# Nanobody design against an archaeal M23 family metallopeptidase

The nanobody covers a patch of strands and loops on its target, an archaeal M23 family metallopeptidase, where aromatic and aliphatic side chains lie among polar and charged ones. Every structure and outcome described here is a computational prediction, not a measurement.

Target sequence: MKKMFWPVPSTKKNVPKSKFKKGFGRNKEGGRFHCGTDILAKYGSNIIAIESGLIKNIFLFTYLELDQFNKYENTYAIAIQHEKGNYALYCELQKPKLKIGQKVKAGQLIGKVGRIFVHKPKHTMLHFEYHSKLPNSTTKWYKGKRPKSLLSSTKYLQCI

Starting nanobody: QVQLVESGGGLVQAGGSLRLSCAASGFTISFSLFRWYRQAPGKEREWVAAINGFPDREYYADSVKGRFTISRDNAKNTVYLQMNSLKPEDTAVYYCNVLTLTQDGEELDYWGQGTQVTVSA

A model of the two together, with the target as the first chain:
């Protein structure tokens, strides 16, 4: 009914397949599984809201310090409750200018692609997660123990 | 008020173990980045380990990999550093540090007072 937007407008829509590179449910080392879907995009690429919603949280997402470099770059995440009630996490962003409690419209600029690895400046993306409840702690998907609130971000993105 | 209190330091013989605690108050640790640093006499402070709040990832300096484990307990609002197979080179004051984002969007970079670890030969 309401229009949904591809969240990285500088890229063509191409949803990574589940359980494969960049996709939801891909196997990771140590029996872990990928909790989101990665959309490759250049550092600083615009990120827009897929649907209208309410910003429920903004938090520090990743932080790297390698003992040899004495330099790091922070990334941030925005959790937006979309109108359907589920929570979309837009992760690996530069520091957002938005605030918790702010309403956003579908297609509104909400951030820019950040950078986790200072030594790999071209390894940049939107990491997108989809949840039925707002996460209040670390999300772990380990050896088939998928959290009940963790939804397929791949299936959600395919509906755009 | 934000406060970090380290504890669990002490004197131990080489090959022994200690568990350091960093108890946080004034904020919740679930989305905060915690780091352990150490500073030996006459040396610069060096990074030891870090744990992200989300996603849950642990990072270690090469000098401690396989011997040290960082962890957290959100219910106790506390971060731990389990130190095994200790060497005299590990002797230092150990500091807990937190980097977090307030609801007003300000970054906090806060340090505890430190706890002494001494490893005898």
């Amino acid at each position: 009914m309401k229009k949904m937007f591809w969240p990285v407008p500088s890229t063509k829509k191409n949803v990574p397949k589940s359980k494969f590179k960049k996709g939801f449910g891909r196997n990771k080392e140590g029996g872990r599984f990928h909790c989101g879907t990665d959309i490759l995009a250049k550092y600083g690429s615009n990120i827009i809201a897929i649907e209208s919603g309410l910003i429920k949280n903004i938090f520090l997402f990743t932080y790297l310090e390698l003992d040899q470099f004495n330099k790091y770059e922070n990334t941030y995440a925005i959790a937006i409750q979309h109108e359907k009630g589920n929570y979309a996490l837009y992760c690996e962003l530069q520091k957002p200018k938005l605030k918790i409690g702010q309403k956003v419209k579908a297609g509104q600029l909400i951030g820019k692609v950040g950078r986790i690895f200072v030594h790999k400046p071209k390894h940049t993306m939107l990491h997108f997660e989809y949840h039925s409840k707002l996460p209040n702690s670390t999300t772990k998907w380990y050896k088939g123990k998928r959290p009940k609130s963790l939804l397929s971000s791949t299936k959600y993105l395919q509906c755009i | 008020q934000v406060q970090l209190v380290e504890s669990g330091g002490g004197l131990v013989q080489a090959g022994g173990s200690l568990r350091l605690s960093c108890a946080a108050s004034g904020f919740t640790i679930s989305f905060s980045l915690f780091r352990w640093y150490r500073q030996a006499p006459g040396k610069e402070r060096e990074w030891v380990a870090a744990i992200n709040g989300f996603p849950d990832r642990e990072y270690y300096a090469d000098s401690v990999k396989g011997r040290f484990t960082i962890s957290r307990d959100n219910a106790k609002n506390t971060v731990y550093l389990q130190m095994n197979s200790l060497k005299p080179e590990d002797t230092a004051v150990y500091y807990c540090n937190v980097l977090t984002l307030t609801q007003d969007g300000e970054e906090l970079d806060y340090w505890g007072q430190g706890t002494q670890v001494t490893v005898s030969a």

Numbering is sequential along each chain, and residues belong to the binder unless marked as the target's. Each candidate is compared with the parent sequence, the best design so far.

## 1. L33→E and Q103→M

L33 in CDR1 rests against target Y63, while Q103 in CDR3 grazes target I100. The result is a large predicted loss, and both changes are dropped. No reliable binding arrangement emerges, but placing a charge against an aromatic ring may be costly.

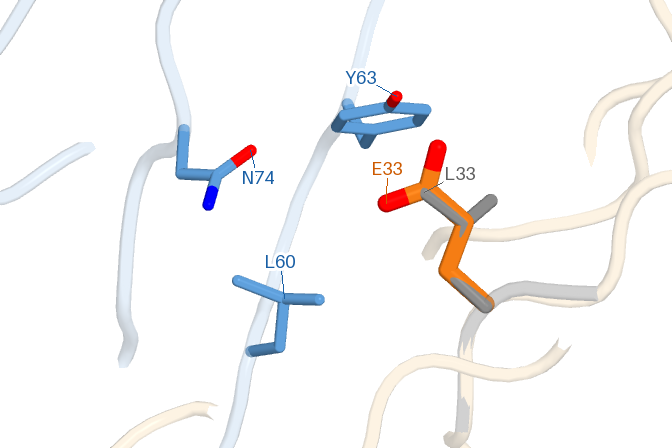
L33→E overlaid on the parent's pose near target L60, Y63 and N74, with the old side chain gray, the new one orange and target residues blue. Throughout, dashed lines are the polar contacts of just the one model drawn; the text goes by what most predictions agree on, which may be fewer bonds.

## 2. F31→M and R35→V

In CDR1, F31 contacts target F59 and N136, and R35 brushes target E65 and Y72. Predicted affinity decreases, so the parent sequence stays. The new contacts are uncertain, though flexible methionine may replace the ring-to-ring packing poorly.

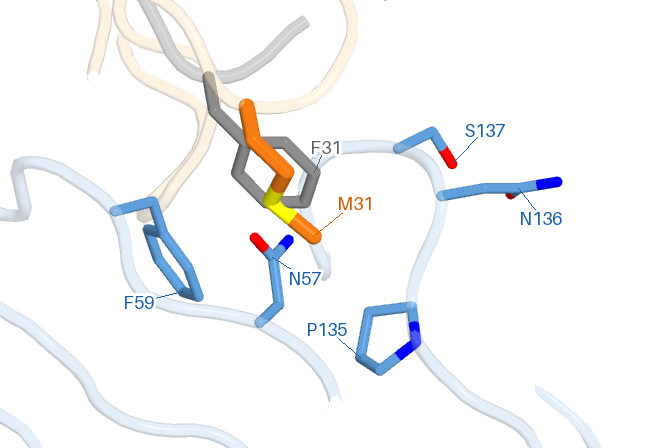
F31→M beside target F59, P135 and N136.

## 3. D56→A and L101→D

D56 in CDR2 touches target T138 and forms a salt bridge with target K140. L101 in CDR3 sits against target I58, F59 and Y76. The pair is predicted to destabilize the complex greatly and is discarded. The binder cannot be placed reliably, plausibly because alanine forfeits the salt bridge while aspartate brings charge to a hydrophobic patch.

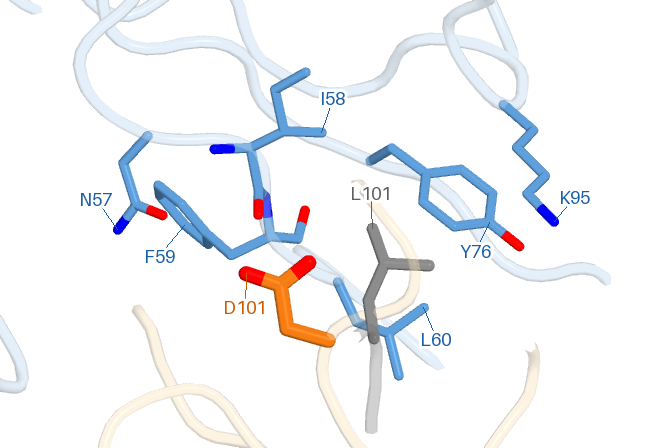
L101→D overlaid on the parent's pose near target I58, F59 and Y76.

## 4. P55→G and L101→V

P55 in CDR2 leans on target F61, and L101 on target I58, F59 and Y76. The predicted effect is negative, and the parent sequence stands. With no dependable model of the complex, the cause is open: glycine may loosen CDR2, although valine also alters the CDR3 surface.

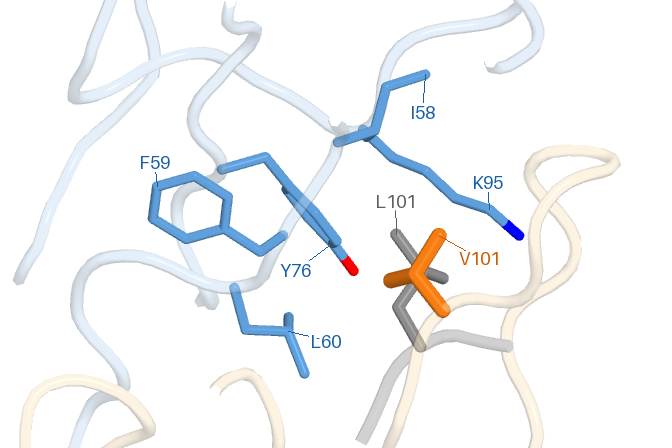
L101→V beside target I58, F59 and Y76.

## 5. P55→T and L99→D

P55 touches target F61, while L99 in CDR3 meets target L60 and Y63. These changes are predicted to diminish binding and are not kept. Their contacts are unresolved, but both put polar groups where nonpolar side chains meet the target, a likely penalty.

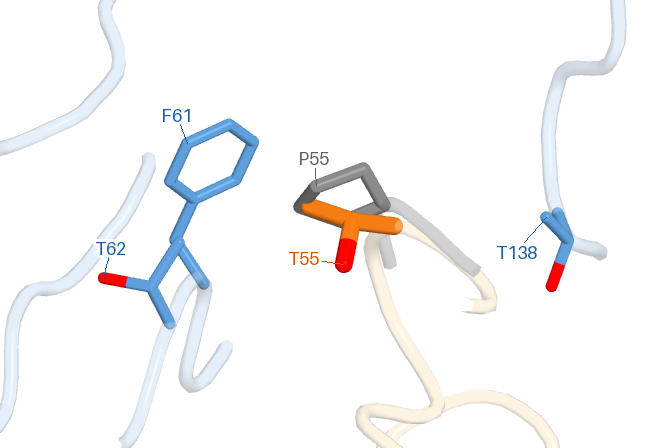
P55→T overlaid on the parent's pose near target F61, T62 and T138.

## 6. N52→L and Y59→F

In CDR2, N52 skims target F61, T62 and Y63, and Y59 lies against target L64. A predicted loss leaves the parent sequence in place. The bound geometry is unclear. Both changes remove hydrogen-bonding groups, which this part of CDR2 may need.

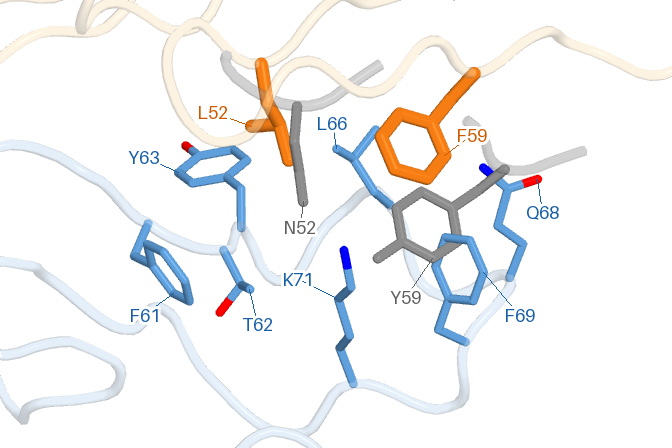
N52→L and Y59→F near target F61, T62, Y63 and L66.

## 7. F54→Y and E107→L

F54 in CDR2 nestles among target F59, F61, L89, E129 and T138. E107 in CDR3 hydrogen-bonds to target N74 and Y76. Predicted affinity increases greatly, and both changes enter the parent sequence.

Y54 keeps most of the ring's packing, trades target T138 for P135, and adds a hydrogen bond to target E129. L107 gives up the glutamate's hydrogen bonds and only brushes target L60, N74, Y76 and K95. Tyrosine suits a hydrophobic pocket containing a carboxylate, because its hydroxyl offers that group a partner. This is a plausible source of the gain, but neither change is tested alone.

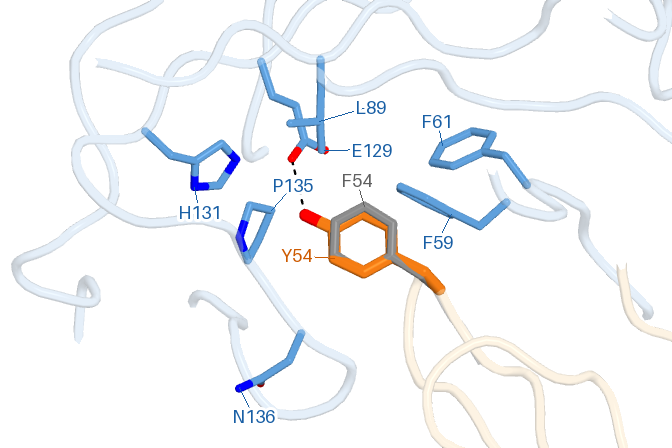
F54→Y among target F59, F61, L89, E129 and P135.

## 8. Y54→E and E106→D

Y54 fills that pocket and bonds to target E129, while E106 in CDR3 lightly touches target K95. The predicted effect is strongly negative, and neither change is retained. No clear docking results. Glutamate at position 54 would lose the aromatic packing and probably repel target E129.

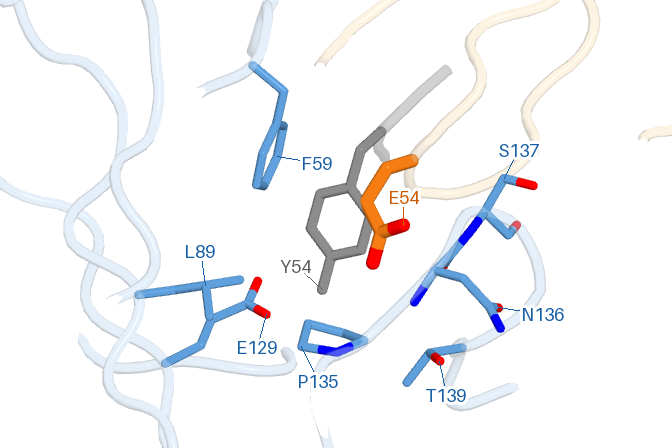
Y54→E overlaid on the parent's pose near target F59, L89 and E129.

## 9. F31→I and Y59→S

F31 contacts target F59 and N136. In the current parent sequence, Y59 both touches target L64 and hydrogen-bonds to its backbone. This candidate is set aside with a large predicted loss. Its contacts cannot be assigned, but the smaller side chains probably fall short of surfaces that the two rings reach.

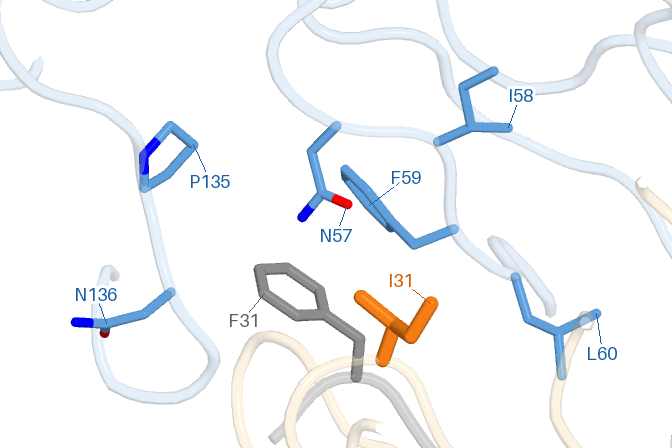
F31→I overlaid on the parent's pose near target F59, P135 and N136.

## 10. P55→L and L99→F

P55 now lies against target F61 and Y63, and L99 against target L60. The changes are predicted to diminish binding sharply and are dropped. The binder's position is uncertain. Both replacements are hydrophobic, so added bulk or the loss of proline's backbone constraint may be responsible.

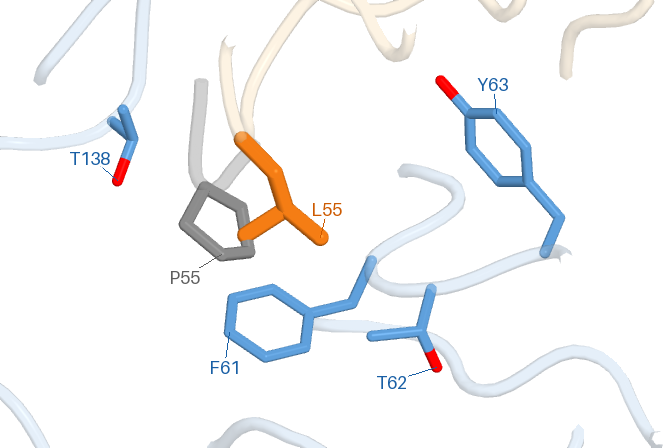
P55→L beside target F61, T62 and Y63.

## 11. S30→K and G105→F

S30 in CDR1 grazes target S137, and the backbone of G105 in CDR3 hydrogen-bonds to target K95. Predicted affinity decreases steeply, so the parent sequence stays. There is no trustworthy complex to inspect, but either the long, charged lysine or the bulky ring might fit poorly.

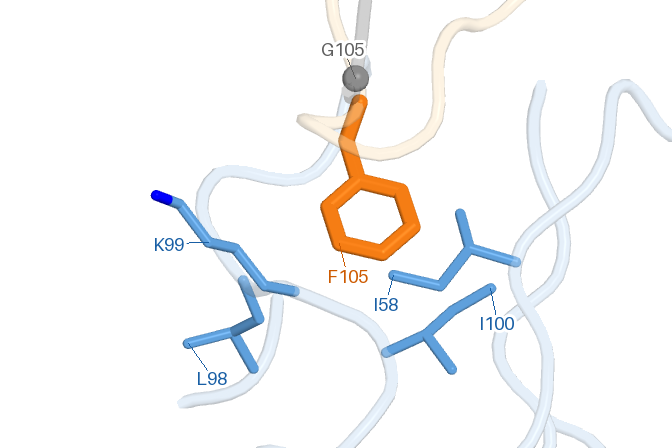
G105→F near target I58, L98, K99 and I100.

## 12. N52→D and Y59→D

N52 and Y59 now hydrogen-bond to the target backbone at T62 and L64, respectively. The pair is predicted to destabilize the complex severely and is discarded. No binding mode is well defined. Aspartate's charged side chain cannot donate hydrogen bonds, so, as in candidate 6, lost donors may matter.

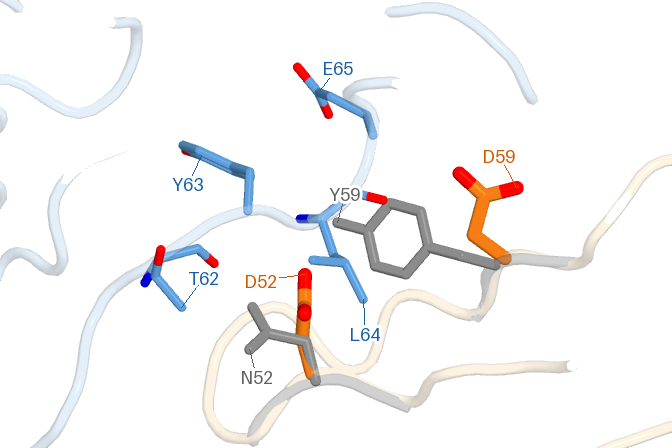
N52→D and Y59→D overlaid on the parent's pose near target T62, Y63, L64 and E65.

## 13. L101→V and G105→V

L101 contacts target I58, F59 and Y76, and G105 bonds through its backbone to target K95. Together the changes are predicted to boost binding, and both are carried forward.

V101 keeps the same partners as leucine. V105 loses the backbone bond but settles against target I58 and K99. Elsewhere, F31 gains contact with target L134, and Y54 with target T139. The added nonpolar packing may explain the gain. V101 also appears in candidate 4, so that loss may reflect G55 or the different sequence background.

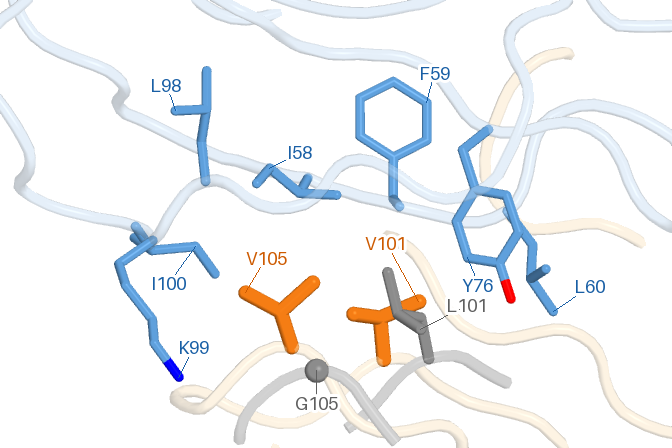
L101→V and G105→V near target I58, F59, Y76 and K99.

## 14. G53→A and Q103→P

G53 in CDR2 skims target N136 and S137, while Q103 now rests on target I100. The outcome is a predicted loss, and the parent sequence stands.

A53 makes the same light contacts, and P103 forms a backbone-to-backbone hydrogen bond with target I100. Framework W47 gains contact with target E65, and D104 forms a salt bridge with target K99. V105 exchanges its packing against target K99 for a backbone bond to target K95. These contacts do not explain the loss.

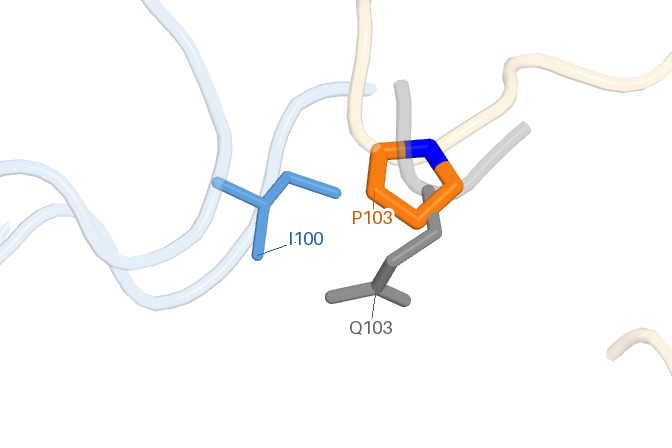
Q103→P beside target I100.

## 15. E58→T and Q103→P

E58 in CDR2 has no consistent partner on the target, and Q103 touches target I100. The predicted effect is strongly negative, and neither change is kept. The new interface cannot be modelled reliably. Proline at 103 is shared with candidate 14, suggesting that it constrains CDR3 unfavorably, though it is never tested alone.

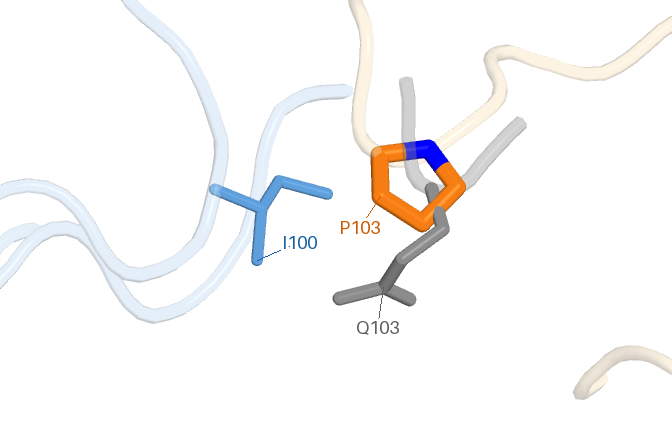
Q103→P with target I100.

## The resulting design

The best design is candidate 13, which carries F54→Y, L101→V, G105→V and E107→L. It shows a large predicted gain over the start, and its interface is modelled with moderate confidence.

Final sequence: QVQLVESGGGLVQAGGSLRLSCAASGFTISFSLFRWYRQAPGKEREWVAAINGYPDREYYADSVKGRFTISRDNAKNTVYLQMNSLKPEDTAVYYCNVLTVTQDVELLDYWGQGTQVTVSA

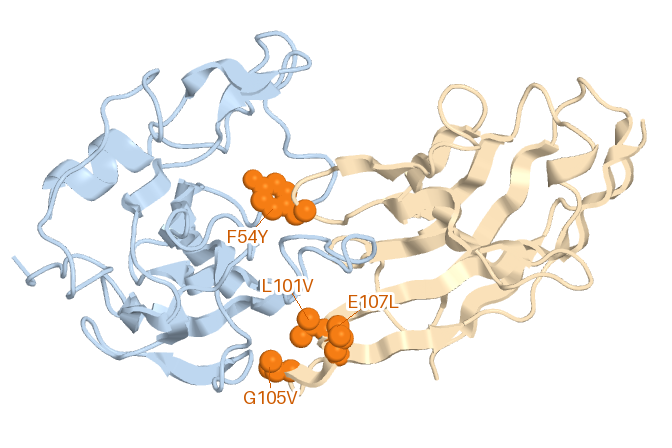
The final complex, with the target pale blue, the binder pale orange and side chains that differ from the start as orange spheres.

## What this target wants from a binder

Because changes come in pairs, preferences at single positions are inferences. The predictions favor covering the hydrophobic target stretch from I58 to F61 with all three CDRs: an aromatic ring at 31, proline at 55, and aliphatic side chains at 99, 101, 105 and 107. At 54 they favor tyrosine, which combines ring packing with a hydrogen bond to target E129.

Around this core, the favored design keeps N52 and Y59, both able to donate hydrogen bonds, and Q103 against target I100. Acidic D56 and E106 form salt bridges with target K140 and K95, respectively.

The predictions disfavor candidates with acidic residues at packing positions 33, 54, 59, 99 or 101, without the rings at 31 or 59, or with P55 replaced. They also argue against proline at 103 and against phenylalanine at 99 or 105, where a smaller nonpolar side chain appears to fit better.